Student: The target is a competence protein from Bacillaceae, possibly just one domain of it.

Target sequence: MKEILSSYQVNNHTLALLPAKHTDYYTIVYEQDRTLYITQTPLEIIKFSCLYYFSSYEGRREAVVHEFGYKRKVPISIDPKQNLFTFPTYSPENYNCAWIFYHHIRNIKTATTNPMRKSIITFINEKEVEVDVSTFVLEKQMSRTAICVRRFGKMIG

Starting minibinder: MSKLKVIIQKMGDLAMITHMRYENGEITPVKNPILRPLKEAKKEAKEIAKAMGFKEVEIRVVD

Folding the sequences together gives this model.
């Protein structure tokens, strides 16, 4: 029996938020040690989590746009202090949009079922997730997010 | 695997290694990249490739 929750707050164990095409829940959440099913959409979870960490999603998005000029699929620094950085795979309003948590990614490769359109993300706990975007898209999103980590994250040296 | 591609992102006068690409098409991120002079980032890329056992390193610098 699946445990279904009405809301979710992203945290240091969150690997990915995947959109679900299901009548009872709209997001599958992968954490390091468990899988959760949430009635909020992925974007609703992101917005809810941003407020918990003391600033709106819109404000965080605007800061990234201001600094780097990204206009679509903007990475979000939910809590830089905890390395809680995430990026969307599509425009956040797209029903296929997933949210990937940068610091838990181990590697990315093409999906053999559709190498031009789909990718496999392996997380540090060995969990694999298929997403409906190419490795080219993911590589770009990872690079953008790395820049955000250096700009908004902890200063080193 | 005989070759490692290392991607270095410039940020102003400094640079950082953001990710690596392998011959099989896999990509691995550097989770907490460190900003340093470009010359130092290139040296680090070569050291990483050697430490991992690759015969060659290709360094790509991105503005």
């Amino acid at each position: 029996m699946k445990e279904i929750l009405s809301s979710y707050q992203v945290n240091n164990h969150t690997l990915a938020l995947l959109p679900a095409k299901h009548t009872d829940y709209y997001t599958i959440v992968y954490e390091q040690d468990r899988t959760l099913y949430i009635t909020q959409t992925p974007l609703e979870i992101i917005k809810f989590s941003c407020l918990y960490y003391f600033s709106s999603y819109e404000g965080r998005r605007e800061a990234v746009v201001h600094e780097f000029g990204y206009k679509r699929k903007v990475p979000i620094s939910i809590d830089p202090k905890q390395n809680l950085f995430t990026f969307p795979t599509y425009s956040p309003e797209n029903y296929n949009c997933a949210w990937i948590f940068y610091h838990h990614i181990r590697n990315i490769k093409t999906a053999t079922t559709n190498p031009m359109r789909k990718s496999i993300i392996t997380f540090i706990n060995e969990k694999e997730v298929e997403v409906d975007v190419s490795t080219f898209v993911l590589e770009k999103q990872m690079s953008r997010t790395a820049i955000c980590v250096r700009r908004f994250g902890k200063m080193i040296g | 695997m005989s070759k490692l591609k290392v991607i270095i992102q410039k940020m102003g006068d400094l640079a950082m290694i953001t990710h690596m690409r392998y011959e099989n098409g896999e990509i691995t991120p550097v989770k907490n990249p460190i900003l340093r002079p470009l010359k130092e980032a290139k040296k680090e890329a070569k050291e990483i490739a050697k430490a991992m056992g690759f015969k060659e390193v290709e360094i790509r610098v991105v503005d």

Tutor: All structures and binding effects here are computed rather than measured, so they may be mistaken.

Student: What happens with binder Met11 to Asp? The methionine, on the first strand, rests against the target's Ile147 and Arg150.

Tutor: Predicted binding is much weaker. Asp11 forms a salt bridge with target Arg151 but gives up both original contacts, and the ion pair probably cannot repay the lost packing here.

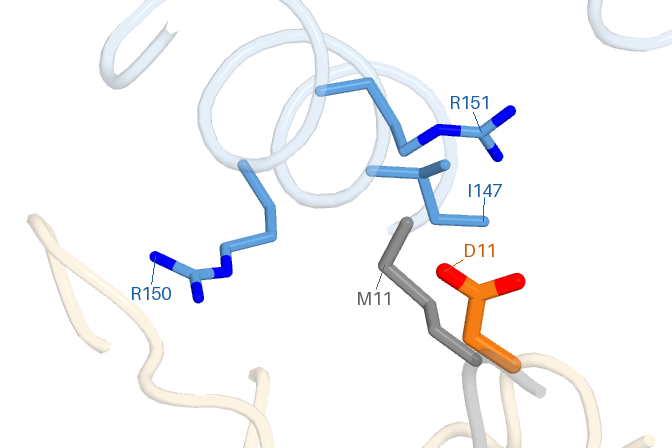
Met11 to Asp beside target Ile147, Arg150 and Arg151, with the old side chain gray, the new one orange and target residues blue. In every panel, a dashed line is a polar contact in that particular model; a bond that most other predictions lack is treated as absent in the text.

Student: What about Thr28 to Ser, Lys31 to Phe and Pro33 to Ala? Thr28, on the third strand, touches target Asn107. In the following loop, Lys31 and Pro33 contact target His103 and Arg150 respectively, through both packing and backbone hydrogen bonds.

Tutor: This mutant is expected to be a stronger binder and becomes the parent sequence. Ser28 hydrogen-bonds to the backbone of target Arg106, Phe31 lies against target Tyr102 and His103, and Ala33 only grazes Arg150. Aromatic packing may outweigh the loop's lost hydrogen bonds, though no single substitution can be credited.

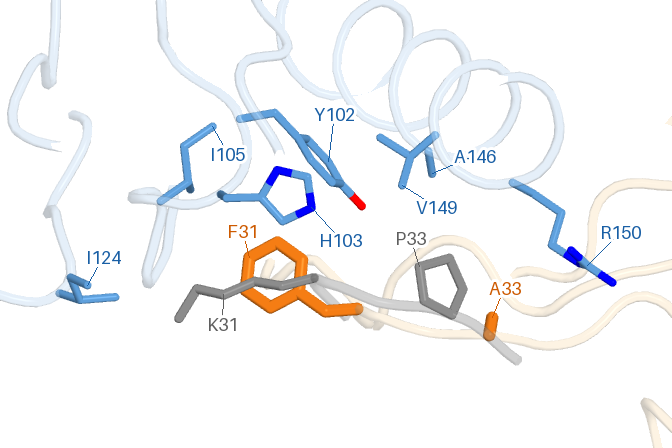
Lys31 to Phe and Pro33 to Ala, near target Tyr102, His103 and Arg150.

Student: And Glu26 to Val, on the third strand, where the glutamate leans on target Lys109?

Tutor: It ranks higher and is carried forward. Val26 touches target Asn107 as well as Lys109, and binder Ile27 now packs against target Ile108. Valine favors strands, so it may steady the pairing between binder and target strands.

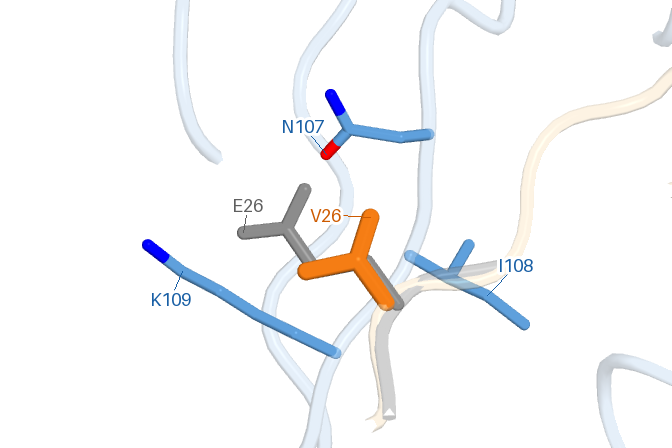
Glu26 to Val beside target Asn107, Ile108 and Lys109.

Student: Ile17, on the second strand, has no lasting contact with the target. What does Ile17 to Leu do?

Tutor: It is predicted to be harmful. Leu17 makes no contact either, but Ser28 loses its bond to target Arg106. Any effect is probably indirect, perhaps because leucine suits a strand less well.

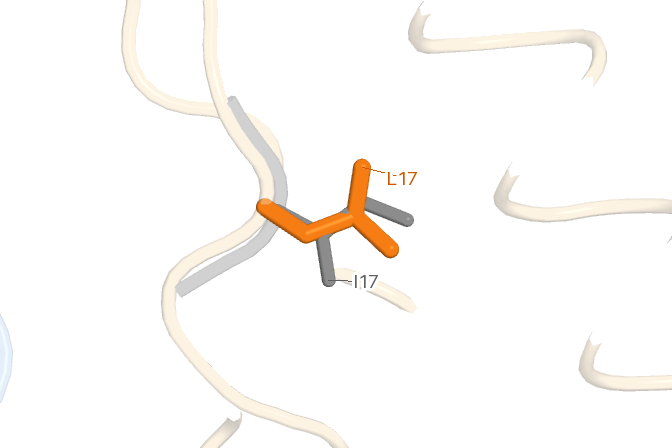
Ile17 to Leu, with no target residue close enough to draw.

Student: How about Ile7 to Met, Arg21 to Gly and Phe31 to Asp? Ile7 brushes target Glu139, Arg21 forms a salt bridge with it, and Phe31 covers target Tyr102 and His103.

Tutor: The mutant is less likely to bind, by the model, and the binder shifts position. Met7 reaches target Lys140 and Ser143, and binder Lys5 pairs with Glu139, but Gly21 and Asp31 hold nothing. Losing the original salt bridge and aromatic contact together plausibly explains it.

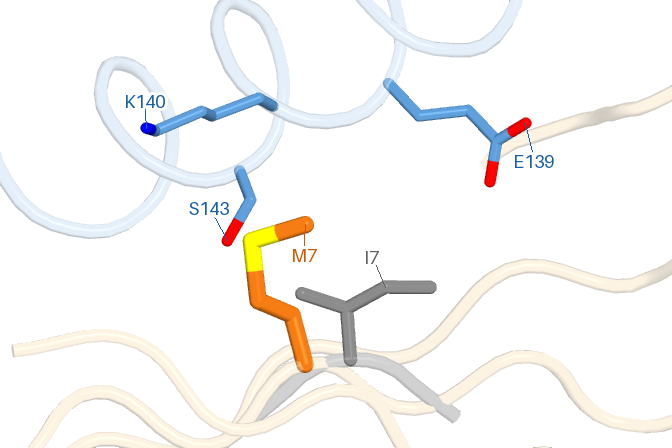
Ile7 to Met near target Glu139, Lys140 and Ser143, with the old binder overlaid on the new pose.

Student: What of Met16 to Ala, His19 to Asn and Val26 to Thr? Met16 spans target Ala146, Ile147 and Arg150, His19 hydrogen-bonds to target Glu139 and Ser143, and Val26 meets target Asn107 and Lys109.

Tutor: Together they are predicted to be harmless, without a gain, so the parent sequence stays. Ala16 scarcely reaches Ile147, while Thr26 keeps valine's contacts. Asn19 bonds to Ser143 and the Glu139 backbone, and packs against target Met142. Gains and losses may cancel.

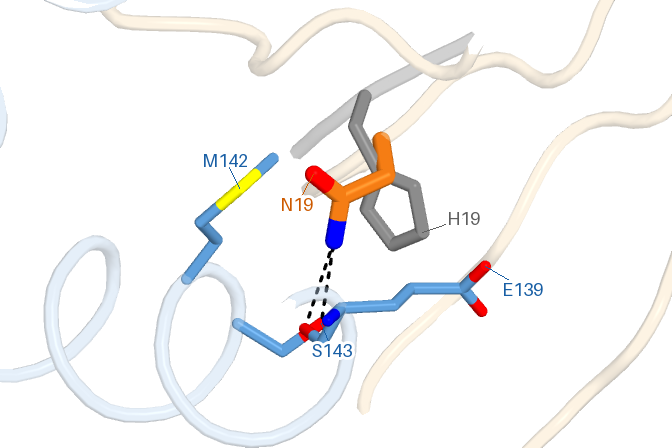
His19 to Asn among target Glu139, Met142 and Ser143.

Student: Suppose we take Ile27 to His, Ile34 to Tyr and Leu35 to Asp. Ile27 pairs backbones with target Ile108 and packs against it and Glu139. In the loop, Ile34 has no stable partner and Leu35 touches target Arg150.

Tutor: That ranks far lower. His27 keeps the backbone pairing and bonds to Glu139, Tyr34 meets Arg150, and Asp35 forms salt bridges with target Arg150 and Lys154. These added contacts don't explain the drop, although replacing hydrophobic side chains with polar ones may be costly.

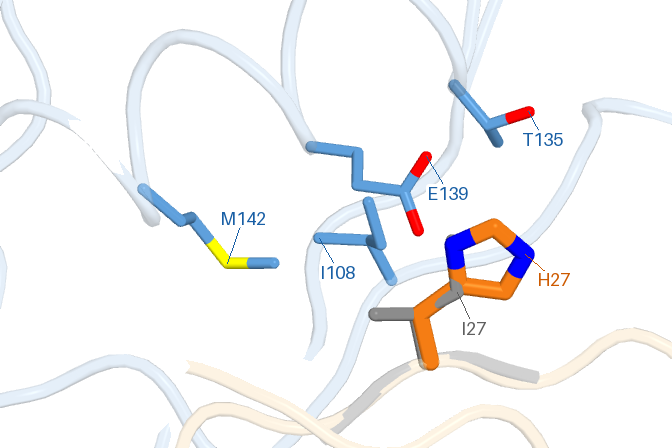
Ile27 to His near target Ile108, Thr135, Glu139 and Met142.

Student: And Ser28 to Gly, given the serine's hydrogen bond to the target's Arg106 backbone?

Tutor: Predicted binding is weaker. That bond disappears, along with Ile27's packing on target Ile108. Glycine has no hydroxyl, and its flexibility probably loosens the strand.

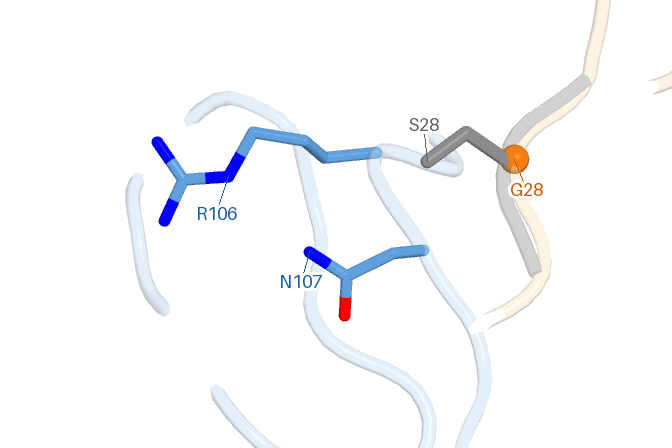
Ser28 to Gly beside target Arg106 and Asn107.

Student: What does Met11 to Asp do in the present parent sequence, where methionine still contacts target Ile147 and Arg150?

Tutor: It ranks about level and is not kept. Asp11 again pairs with target Arg151, but this time also touches Ile147, and binder Thr18 bonds to target Ser143. That may be why the earlier penalty vanishes: a substitution's effect depends on the surrounding sequence.

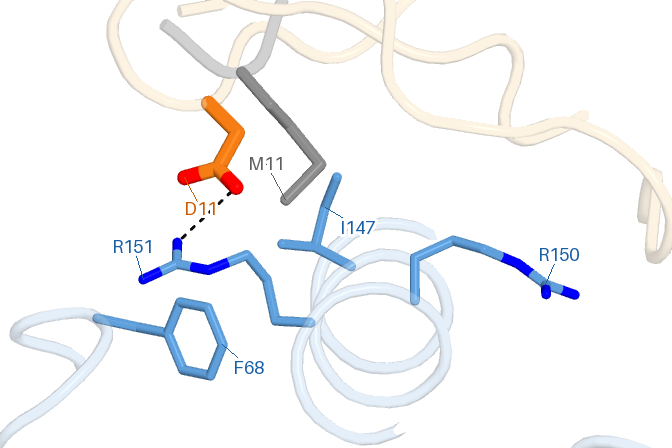
Met11 to Asp near target Phe68, Ile147, Arg150 and Arg151.

Student: What about Thr18 to Ile, His19 to Tyr and Leu35 to Trp? Thr18 sits against target Ala146, His19 bonds to target Glu139 and Ser143, and Leu35 leans on target Arg150.

Tutor: This is expected to be a much weaker binder. No reliable binding arrangement emerges, so new contacts cannot be read. All three side chains grow, which may crowd the target helix.

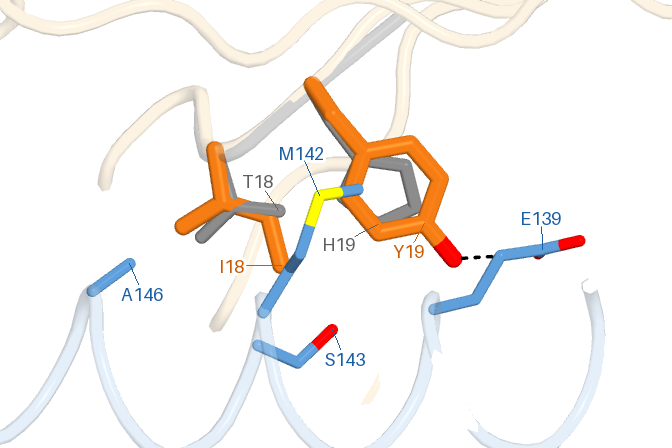
His19 to Tyr and Thr18 to Ile, with target Glu139, Met142, Ser143 and Ala146.

Student: And Met16 to Leu, Ile27 to Gln and Leu35 to Ile? Met16 covers target Ala146, Ile147 and Arg150, Ile27 lies against target Ile108 and Glu139, and Leu35 also meets Arg150.

Tutor: The mutant is far less likely to bind, by the model, which cannot place it with confidence. Polar Gln27 is a suspect, since the other substitutions stay hydrophobic, but it is not tested alone.

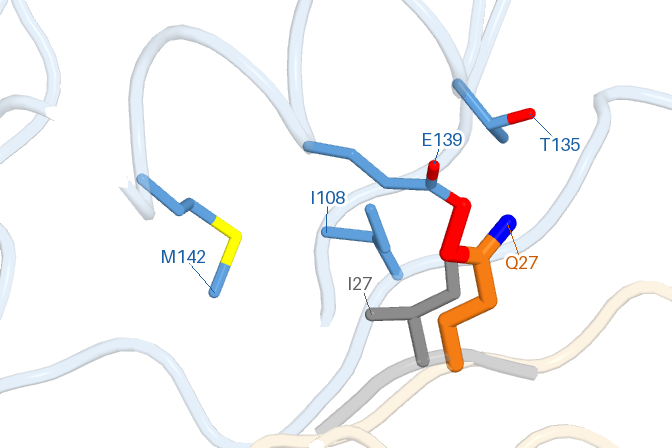
Ile27 to Gln near target Ile108, Glu139 and Met142.

Student: How do His19 to Arg, Ile27 to Arg and Leu35 to Gln fare? His19 and Ile27 both touch target Glu139, and Leu35 touches target Arg150.

Tutor: They are predicted to be very harmful, leaving the binder's placement uncertain. Arginine could complement Glu139, but two long, charged side chains may not fit this close to the helix.

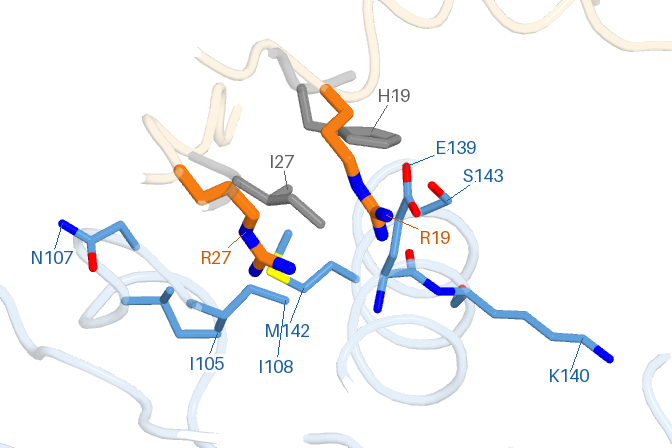
Ile27 to Arg and His19 to Arg, overlaid on the parent's pose near target Ile108, Glu139 and Met142.

Student: Consider Met16 to Glu, His19 to Val and Phe31 to Pro. On the target, the old residues contact the Ala146 to Arg150 patch, Glu139 and Ser143, and Tyr102 and His103, respectively.

Tutor: Predicted binding is much weaker, and the binder moves. Glu16 gains a salt bridge with Arg150, but Val19 and Pro31 lose their hold, and binder Arg21 releases Glu139. One ion pair seemingly cannot replace several anchors.

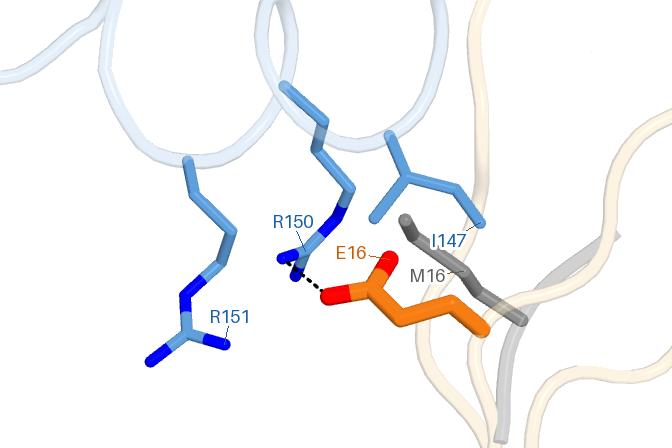
Met16 to Glu near target Ile147, Arg150 and Arg151, with the old binder overlaid on the new pose.

Student: What about Arg36 to Lys, at a loop position without any consistent target contact?

Tutor: The ranking is essentially unchanged, and the parent sequence stays. Lys36 keeps the charge and also has no target partner, which probably explains the tolerance.

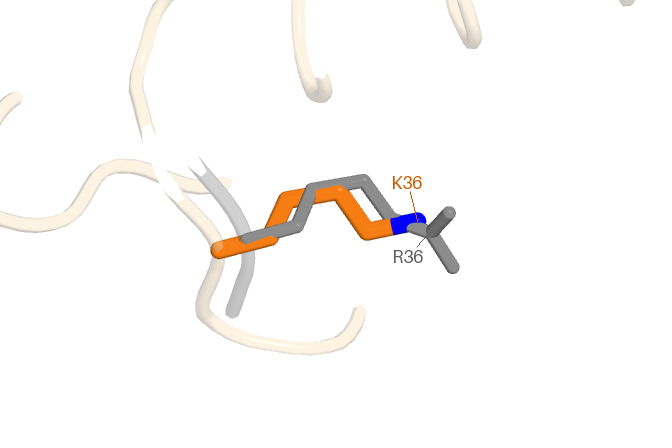
Arg36 to Lys, with no target residue near enough to show.

Student: And Met11 to Leu, Pro29 to Gln and Phe31 to His? Met11 touches target Ile147 and Arg150, Pro29 nestles among target Tyr102, Ile105 and Met142, and Phe31 meets target Tyr102 and His103.

Tutor: This mutant ranks far lower. Leu11 packs against target Phe68 and Ile147. Gln29 bonds to Tyr102 but leaves Ile105 and Met142, while His31 loses contact. That largely hydrophobic patch probably prefers nonpolar partners.

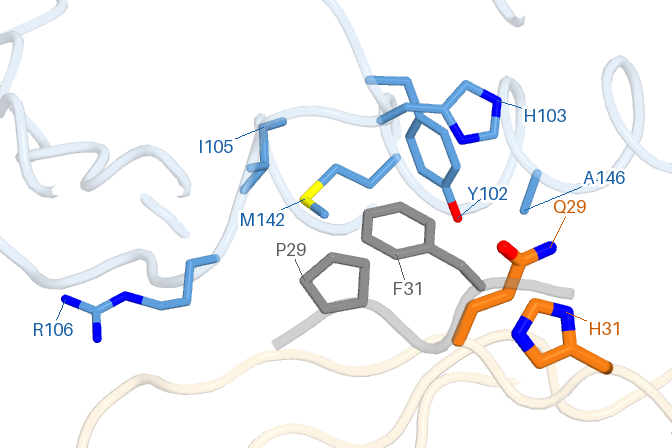
Pro29 to Gln and Phe31 to His near target Tyr102, His103, Ile105 and Met142.

Student: What happens with Ile7 to Glu, Met16 to Asn and Ile27 to Glu? Ile7 skims target Glu139, Ile27 packs against it and target Ile108, and Met16 covers the target's Ala146 to Arg150 patch.

Tutor: Expect a much weaker binder, with no dependable predicted pose. Both glutamates could be repelled by Glu139, and all three substitutions remove hydrophobic surface.

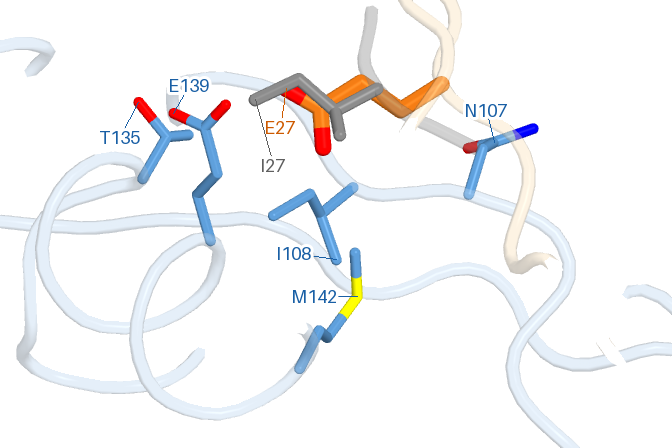
Ile27 to Glu, overlaid on the parent's pose near target Ile108, Glu139 and Met142.

Student: What if Met11 to Asp accompanies His19 to Asn? Met11 rests on target Ile147 and Arg150, and His19 bonds to target Glu139 and Ser143.

Tutor: The pair is predicted to be helpful and gives the new parent sequence. Asp11 touches Ile147 and pairs with target Arg151. Asn19 bonds to Ser143 and the Glu139 backbone while packing against target Met142. Since Asp11 alone was neutral in the same background, the compact amide probably supplies the gain, alone or in concert with it.

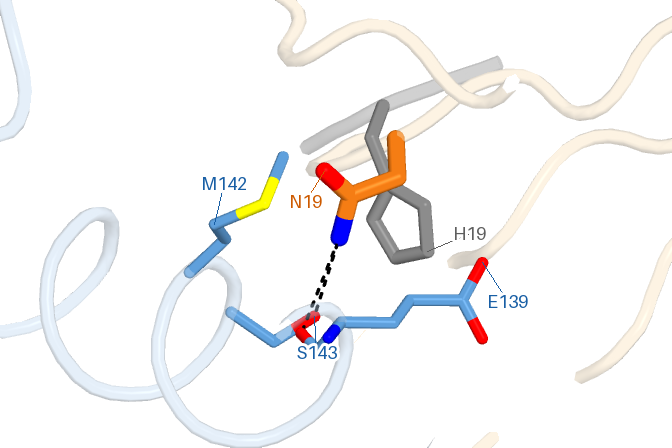
His19 to Asn beside target Glu139, Met142 and Ser143.

Student: And Met16 to Ala by itself, replacing the side chain across target Ala146, Ile147 and Arg150?

Tutor: Predicted binding is weaker, so methionine stays. Ala16 barely reaches Ile147, and binder Ala33 loses a backbone bond to Arg150. Alanine seems too short to cover this patch, a cost that Asn19 may have masked earlier.

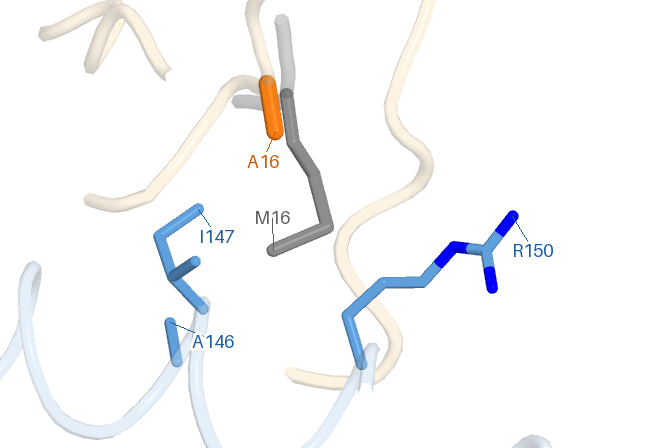
Met16 to Ala near target Ala146, Ile147 and Arg150.

Student: Which design comes out best overall?

Tutor: The one carrying Met11 to Asp, His19 to Asn, Glu26 to Val, Thr28 to Ser, Lys31 to Phe and Pro33 to Ala. It ranks far higher than the start, with a confidently predicted interface.

Final sequence: MSKLKVIIQKDGDLAMITNMRYENGVISPVFNAILRPLKEAKKEAKEIAKAMGFKEVEIRVVD

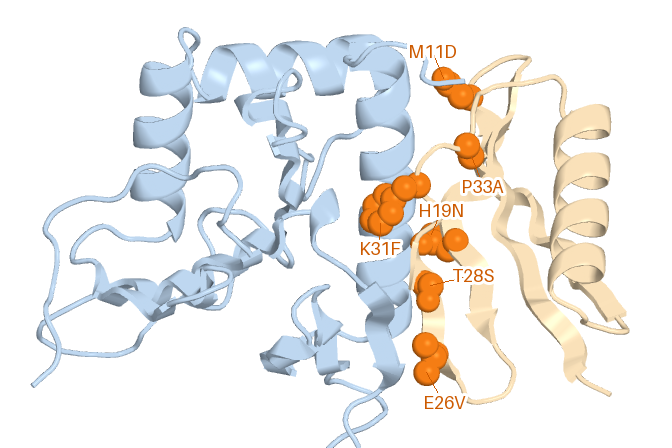
The final complex, with the target pale blue, the binder pale orange and side chains that differ from the start as orange spheres.

Student: So what does this target want from a binder?

Tutor: The predictions favor a binder strand paired with the target's strand at Ile108, carrying strand-friendly Val26, hydrophobic Ile27 and a Ser28 hydroxyl for the target's Arg106 backbone. Binder Pro29 and Phe31 supply nonpolar rings for the patch around target Tyr102.

Along the target helix, they favor binder Asn19 bonding to Glu139 and Ser143, Arg21 pairing with Glu139, and long, nonpolar Met16 covering Ala146, Ile147 and Arg150. Binder Leu35 also rests on that arginine, while Asp11 suits target Arg151 only in some backgrounds.

They disfavor glycine at binder position 28, alanine at 16 and leucine at 17. Polar residues at 27, 29 or 31 and bulky ones at 19 also look risky, though that evidence comes from combined substitutions. An extra salt bridge is not predicted to be enough when it costs good packing.